Substitutions in a minibinder against a clostridial dTTP/UTP pyrophosphatase

The target is a dTTP/UTP pyrophosphatase from Clostridia, with this sequence: MRIILASGSPRRVELLKQFVNAIDIIPSSIEEKISSIDQPKQAVMALAYEKGMQVALKYPDALVIASDTVVYKDVILGKPEDYEDAKRMLKLLNNATHDVFTGIALICLDRGLKIVDYERTGVTFNELSDNMICDYLDTGEPFDKAGAYGIQGHGALLVNGIEGDFFNVMGLPLSKLNTMLIQHYNLNLMKRGD

The starting binder, and first parent, was: GRRPEDYQVALLGALYEGDLDDVDDPDAPKLILPFGPDEAEELRPFLRDLNERARRIDPDARRMMTTEEQIERAAERLERLAEERRRR

Predicted complex (target, then binder):
């Protein structure tokens, strides 16, 4: 069975390629809209499903893996629009605990099977000075990431701790993904396939 | 955390025009979602949002859509399961 990752995210590609040698990367062209759902778990599930279906319609014999990630602190935080938006997001997350939600969709149309689930991880920030926030913004790392930060790179210096799956914070909850694959597709990442 | 028994058996999506009463049929098409018995009110707007998104991807979105009848039957199934749990 052909496996497609419907994501152009370098982090998701790197995470999944550790376990699947023969994986195709076909980014979705879906514009990201969160407008009608304000609950983070439902929003990421809907976007993961939409991204997955766009690709699955073109490749109905493949197992399509899609995902979507948001940061949640009182409101959903996607990718920042600009420098000032990123600064606003980091100030909101400062010295507090927030949630990272990732939705996962597994779709194979020829098998008539669509599975959607989500994962949540709690993340606590250190107390950051305004100078530290600006120094992080100046790295350029915030601008392609939900909530204006990534736990890797310089973003490691922002985080005091996590509760839950670390890989969920990176954008692909590997444990949840493998559970879904075993249960619904009889496919185990532990038994690496070609 | 979530266990396999916390999952609800999925709706048969518009892709295959299946009946919700066939959810235990291993050959029936399935849309499996993580909605439990107490989440029927969340399920309805979620499925309607998926239908709206489907129309943007494929104008003849029968492969992606759940009918209003299927949505209500799925929500009612969750409500019945919740009622049965309260009686225990």
């Amino acid at each position: 069975m052909r496996i497609i990752l419907a994501s152009g995210s370098p982090r998701r590609v790197e995470l999944l390629k550790q376990f699947v040698n023969a994986i195709d990367i076909i980014p979705s062209s879906i514009e990201e809209k969160i407008s009608s759902i304000d609950q983070p778990k439902q929003a990421v599930m809907a976007l993961a499903y939409e991204k997955g279906m766009q690709v699955a319609l073109k490749y109905p014999d493949a197992l399509v893996i899609a995902s979507d990630t948001v940061v949640y602190k009182d409101v959903i935080l996607g990718k920042p629009e600009d420098y000032e938006d990123a600064k606003r997001m980091l100030k909101l997350l400062n010295n507090a605990t927030h949630d990272v939600f990732t939705g996962i969709a597994l779709i194979c149309l020829d098998r008539g099977l669509k599975i959607v689930d989500y994962e949540r991880t709690g993340v606590t920030f250190n107390e950051l000075s305004d100078n530290m926030i600006c120094d992080y913004l100046d790295t350029g790392e915030p601008f392609d990431k939900a909530g204006a930060y990534g736990i890797q790179g310089h973003g490691a210096l922002l985080v005091n701790g996590i509760e839950g799956d670390f890989f969920n914070v990176m954008g692909l909850p590997l444990s949840k993904l493998n559970t879904m694959l075993i249960q619904h597709y009889n496919l185990n990442l532990m038994k690496r396939g070609d | 955390g979530r266990r396999p028994e916390d999952y609800q058996v999925a709706l048969l999506g518009a892709l295959y025009e299946g009946d919700l009463d066939d959810v235990d049929d291993p050959d029936a098409p399935k849309l499996i979602l993580p909605f439990g018995p107490d989440e029927a009110e969340e399920l309805r707007p979620f499925l309607r949002d998926l239908n709206e998104r489907a129309r943007r991807i494929d104008p003849d979105a029968r492969r992606m859509m759940t009918t209003e009848e299927q949505i209500e039957r799925a929500a009612e199934r969750l409500e019945r399961l919740a009622e049965e749990r309260r009686r225990r």

All structures and binding effects here are computed predictions, and none was measured in an experiment.

The first round put F46K into the binder, and the variant ranked much lower than the parent. F46, in the binder's first helix, had rested against target Q42, M45 and A46, and with lysine the binder could not be placed reliably. A flexible, charged side chain was probably a poor replacement for a ring covering this largely nonpolar patch of helix.

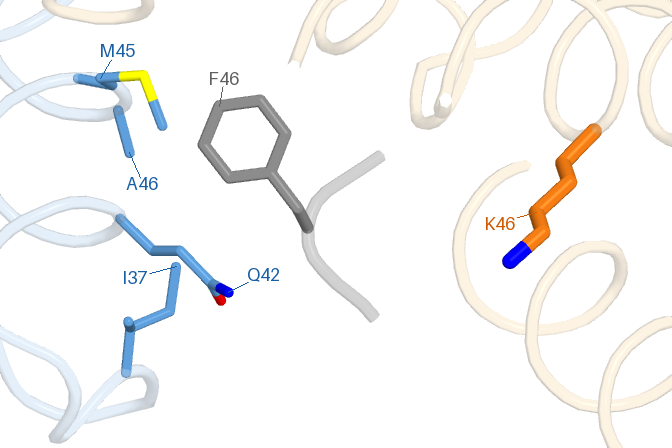
F46K on the parent's pose near target I37, Q42, M45 and A46, with the old side chain gray, the new one orange and target residues blue. These views use one predicted model apiece and draw its polar contacts as dashes; a bond that most other predictions lack is treated as absent in the text.

Y7R, K30I and R63K came together, and the design was predicted to bind far more weakly. In the binder, Y7 had no consistent contact, K30 paired its backbone with target G112 and K114, and R63 hydrogen-bonded to target K114 through the backbone. The variant's position was uncertain, and no single substitution could be blamed.

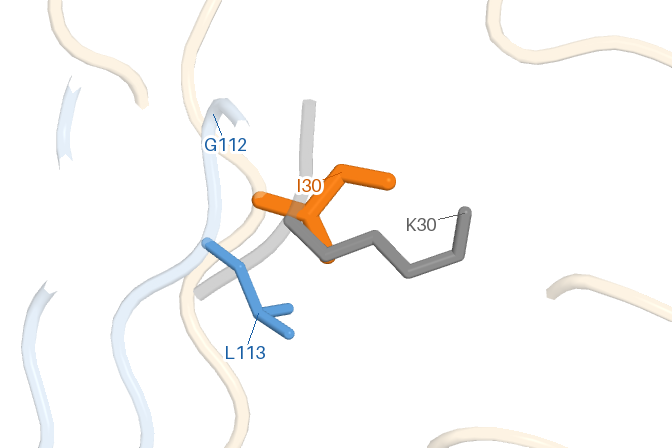
K30I beside target G112 and L113.

With P4D, the ranking stayed about level and the parent was kept. Neither proline nor aspartate at this binder loop position engaged the target consistently, which may explain the tolerance.

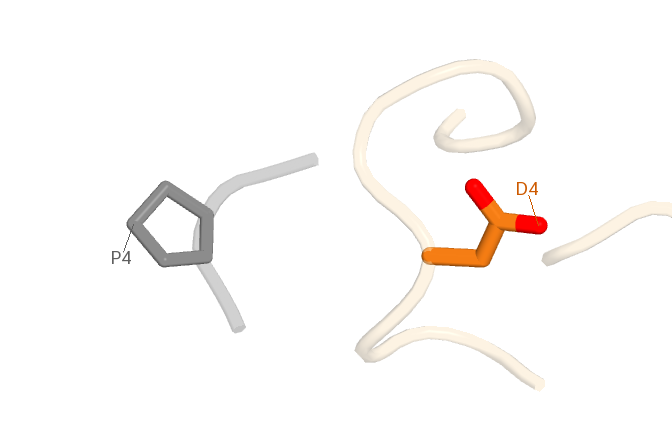
P4D, with no target residue near enough to draw.

The combination of L31W, P34V and R56H ranked far below the parent. Binder L31 had touched target K114, binder P34 had nestled against target M45, D117 and Y118, and binder R56 had formed a salt bridge with target E50. No dependable binding arrangement emerged. Added bulk, a loop freed from proline's constraint or a lost charge could each have contributed.

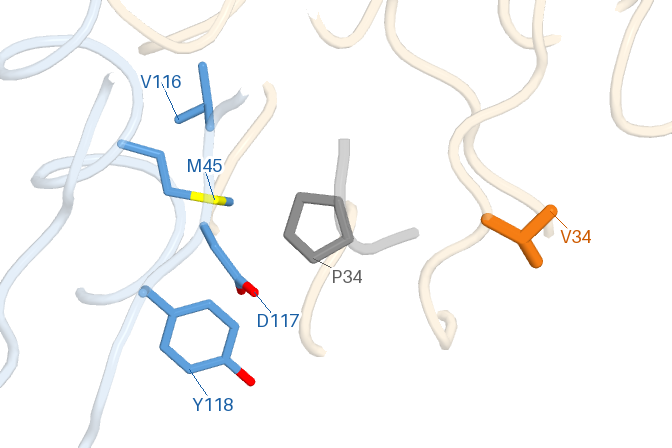
P34V on the parent's pose near target M45, V116, D117 and Y118.

F46V was predicted to bind much more weakly. The binder shifted, and valine kept the contact with target Q42 while losing target M45 and A46. Taken with the lysine result, this suggested that the site needed a large nonpolar surface, since being hydrophobic alone was not enough.

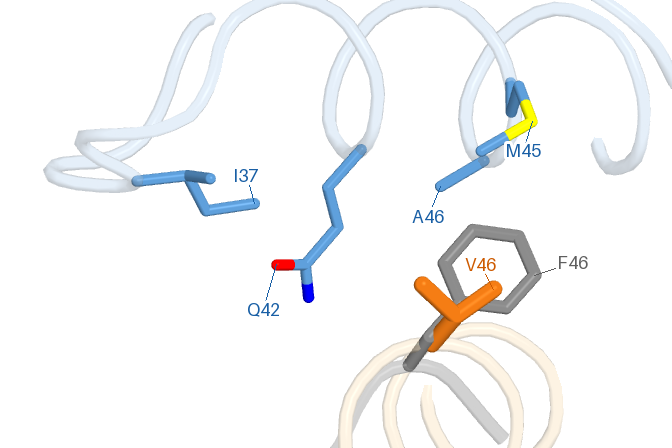
F46V near target I37, Q42, M45 and A46.

For E39I, the ranking fell steeply. Binder E39, in a loop, had formed a salt bridge with target K41, and the isoleucine variant had no well-defined placement. Isoleucine cannot pair with a lysine's charge, so that pairing probably helped anchor the loop.

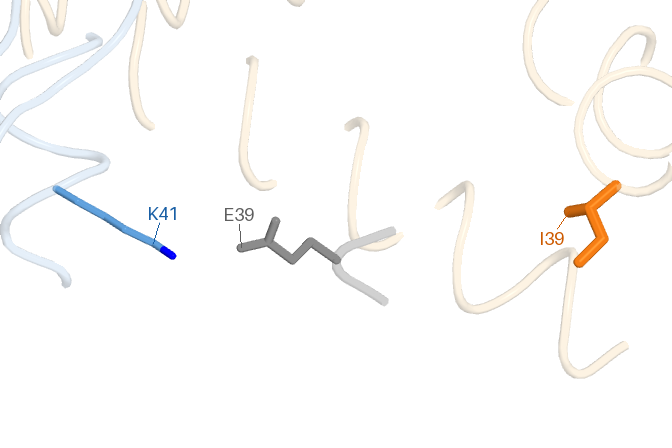
E39I on the parent's pose beside target K41.

L31I ranked higher and became the parent. Leucine, on the binder's second strand, had touched target K114, whereas isoleucine reached target Y49 as well. Binder Y7 and K30 gained contacts with target G112 and L113 respectively, while binder D49 lost its hold on target I37. Isoleucine branches close to the backbone and suits strands, so it may have steadied the pairing while improving the fit.

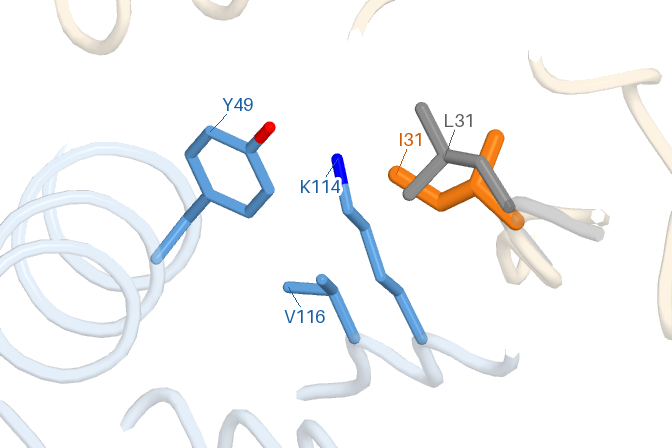
L31I among target Y49, K114 and V116.

L81R sent the design far down the ranking. Neither side chain at this position in the binder's second helix made lasting target contact, so the interface did not explain the drop. The leucine may have supported the binder's own fold.

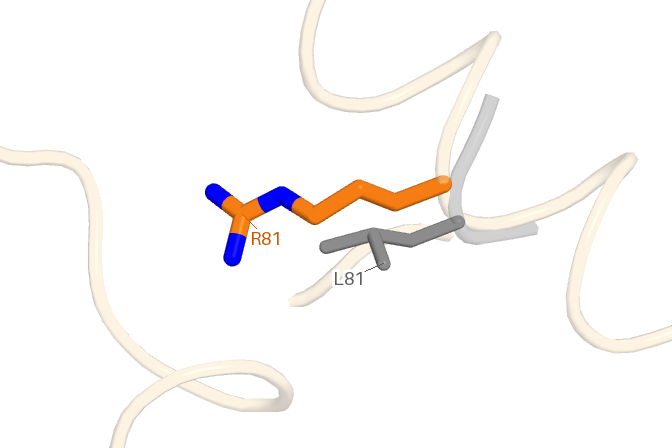
L81R, with no target residue near enough to draw.

L12F, A54L and M64Y, made together, were predicted to bind more tightly, and all were carried forward. Binder A54 had only grazed target Y49 and M53, whereas leucine settled against M53. Binder Y64 kept methionine's contacts with target L57 and L109 and its backbone hydrogen bond to target K114, and also reached target M53. Binder L12 had brushed target D117 and H184, while F12 found no regular partner in this round. The contacts of binder Y7 with target K114 and binder I57 with target M53 disappeared, as did binder R56's salt bridge to target E50. Fuller burial of the hydrophobic target M53 was a plausible reason for the gain, although no substitution was tested alone.

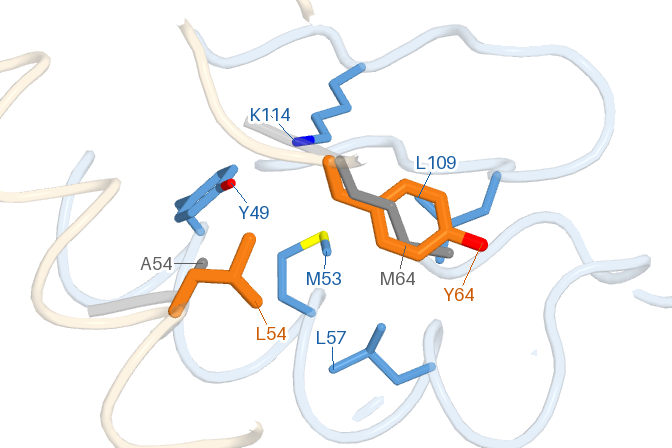
M64Y and A54L near target Y49, M53, L57, L109 and K114.

D49E left the ranking essentially unchanged and was not kept. In the binder's first helix, aspartate had skimmed target I37 and A46, and the longer glutamate lay against I37. This extra packing apparently added little.

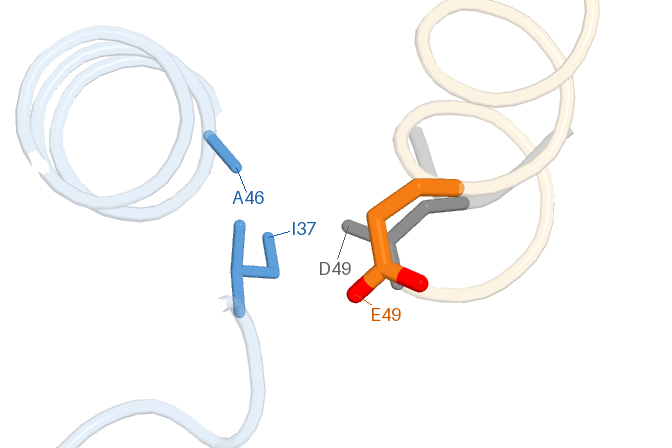
D49E beside target I37 and A46.

R53H ranked lower than the parent. Binder R53 had lain against target A46 and E50, with a salt bridge to E50 and a hydrogen bond to target S35. Histidine kept the packing and hydrogen-bonded to E50, but lost the salt bridge and the S35 bond, while binder I57 regained target M53. The longer, positively charged arginine probably complemented the glutamate better than a mostly neutral ring.

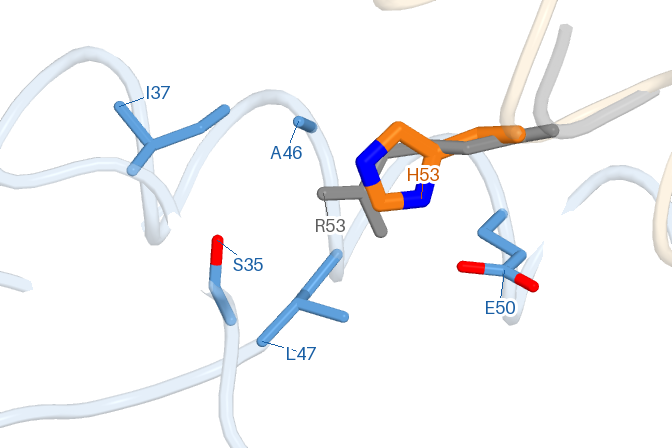
R53H near target S35, I37, A46, L47 and E50.

With I32K, predicted binding became much weaker. Binder I32 had formed backbone hydrogen bonds with target K114 and V116 and laid its side chain against target I115. The lysine variant could not be positioned with any certainty. Lysine has the same backbone groups, so the likely trouble was its charge beside a hydrophobic residue, or its weaker preference for strands.

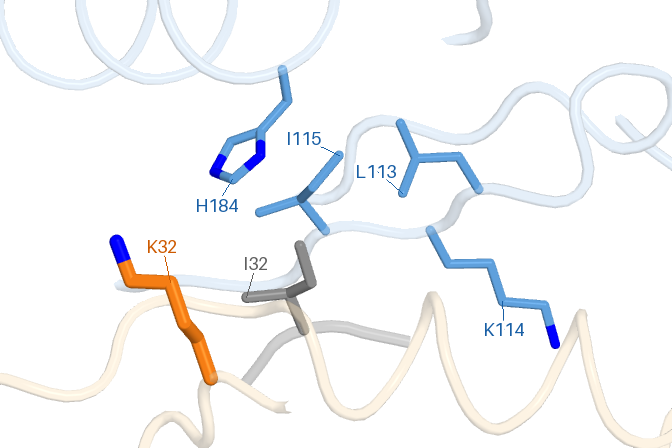
I32K on the parent's pose near target L113, K114, I115 and H184.

Q8I moved the design up the ranking and was adopted as the parent. Neither residue at this position in the binder's first strand held a target contact. Elsewhere, binder R2 gained a hydrogen bond to target Y118, and binder R53 lost its bond to target S35. The benefit was probably indirect, perhaps because isoleucine stabilized the binder's strand.

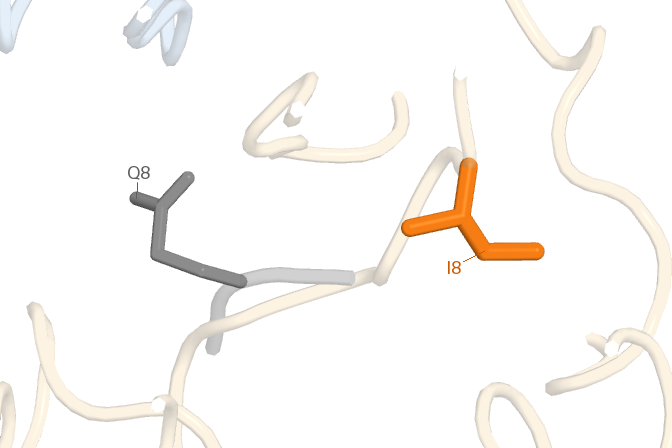
Q8I, with no target residue near enough to draw.

R2S ranked about the same, so the parent stood. Binder R2, in the N-terminal loop, had touched and hydrogen-bonded to target Y118, and serine did neither. That contact therefore seemed dispensable and was an unlikely explanation for the previous gain.

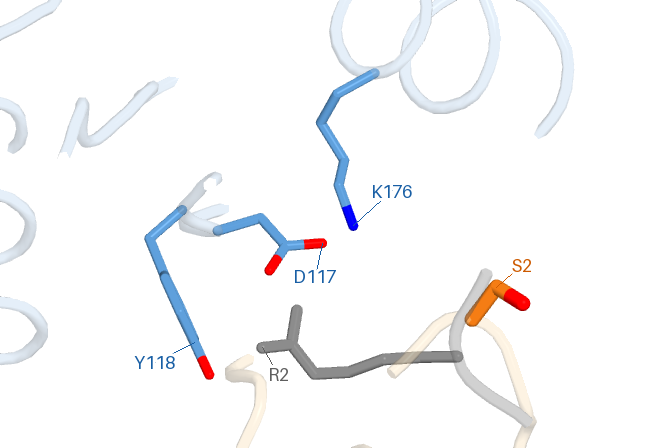
R2S near target D117, Y118 and K176.

The L50V variant was predicted to bind far more weakly. Binder L50 had sat against target A46 and Y49, while valine touched Y49 and target E50 instead. Binder R2 lost its bond to target Y118, and binder P29 lost target G112. Valine is shorter and less suited to helices, so it may have underfilled the site or unsettled the binder's first helix.

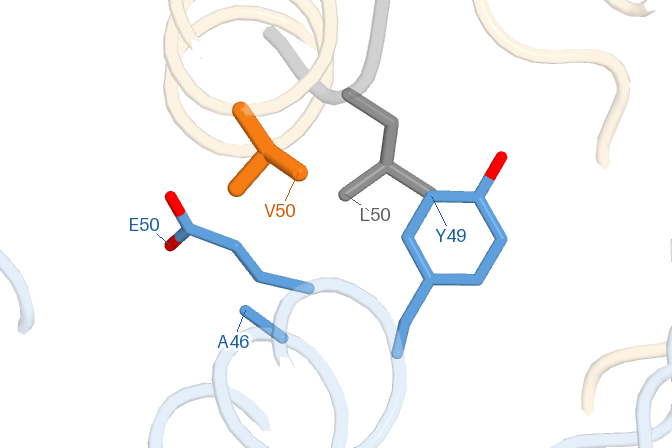
L50V near target A46, Y49 and E50.

Y7K ranked much lower. In this parent, binder Y7 lay against target D117 and hydrogen-bonded to it, and lysine formed a salt bridge there instead. However, binder F12 lost the contacts it had by then made with target G112 and K114, and binder F35 lost target M45. The ring may have organized nearby packing in a way that a charge pair could not replace.

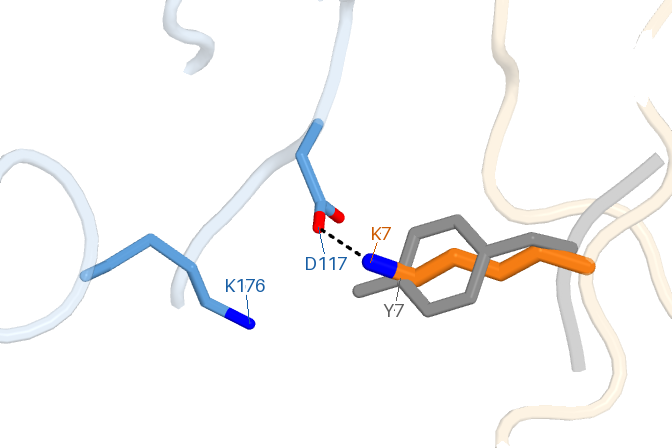
Y7K near target D117 and K176.

R56N made no appreciable difference to the ranking and was not carried forward. Binder R56 by then only brushed target K33 and E50, so there was probably little to lose. Asparagine made no persistent contact, and binder R53 recovered its hydrogen bond to target S35.

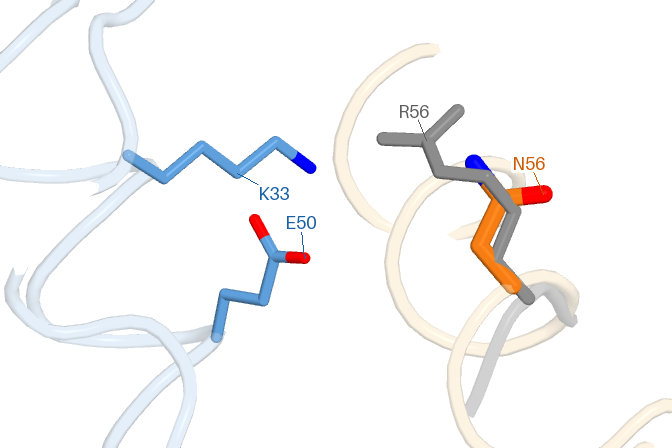
R56N near target K33 and E50.

The best design overall carried Q8I, L12F, L31I, A54L and M64Y. It ranked far higher than the start, and its interface was predicted with confidence.

Its sequence was: GRRPEDYIVALFGALYEGDLDDVDDPDAPKIILPFGPDEAEELRPFLRDLNERLRRIDPDARRYMTTEEQIERAAERLERLAEERRRR

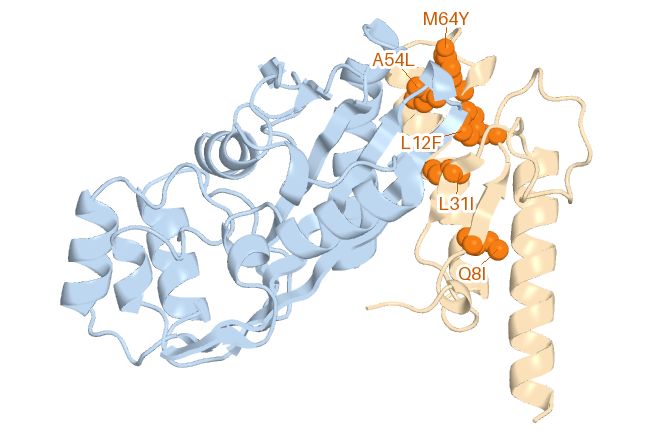
The final complex, with the target pale blue, the binder pale orange and side chains that differ from the start as orange spheres.

For this target, the predictions favored a binder strand that paired through K30 and I32 with the backbone of target G112, K114 and V116, with isoleucine at binder positions 31 and 32. Against the target's helix, they favored a large nonpolar ring at binder position 46 over target M45 and A46, and leucine at binder position 50 beside target A46 and Y49. Binder L54 and Y64, near target M53 and L57, were favored as part of a group with F12. The preferred polar partners were binder E39 for target K41, binder R53 for target E50 and binder Y7 for target D117.

The predictions disfavored shrinking the hydrophobic anchors, replacing them with lysine, removing the charges at binder positions 39 and 53, or trading binder Y7 for a salt bridge. Binder positions 2, 4, 49 and 56 tolerated the substitutions tried. Even without touching the target, hydrophobic residues were favored at binder positions 8 and 81, possibly because they supported the fold.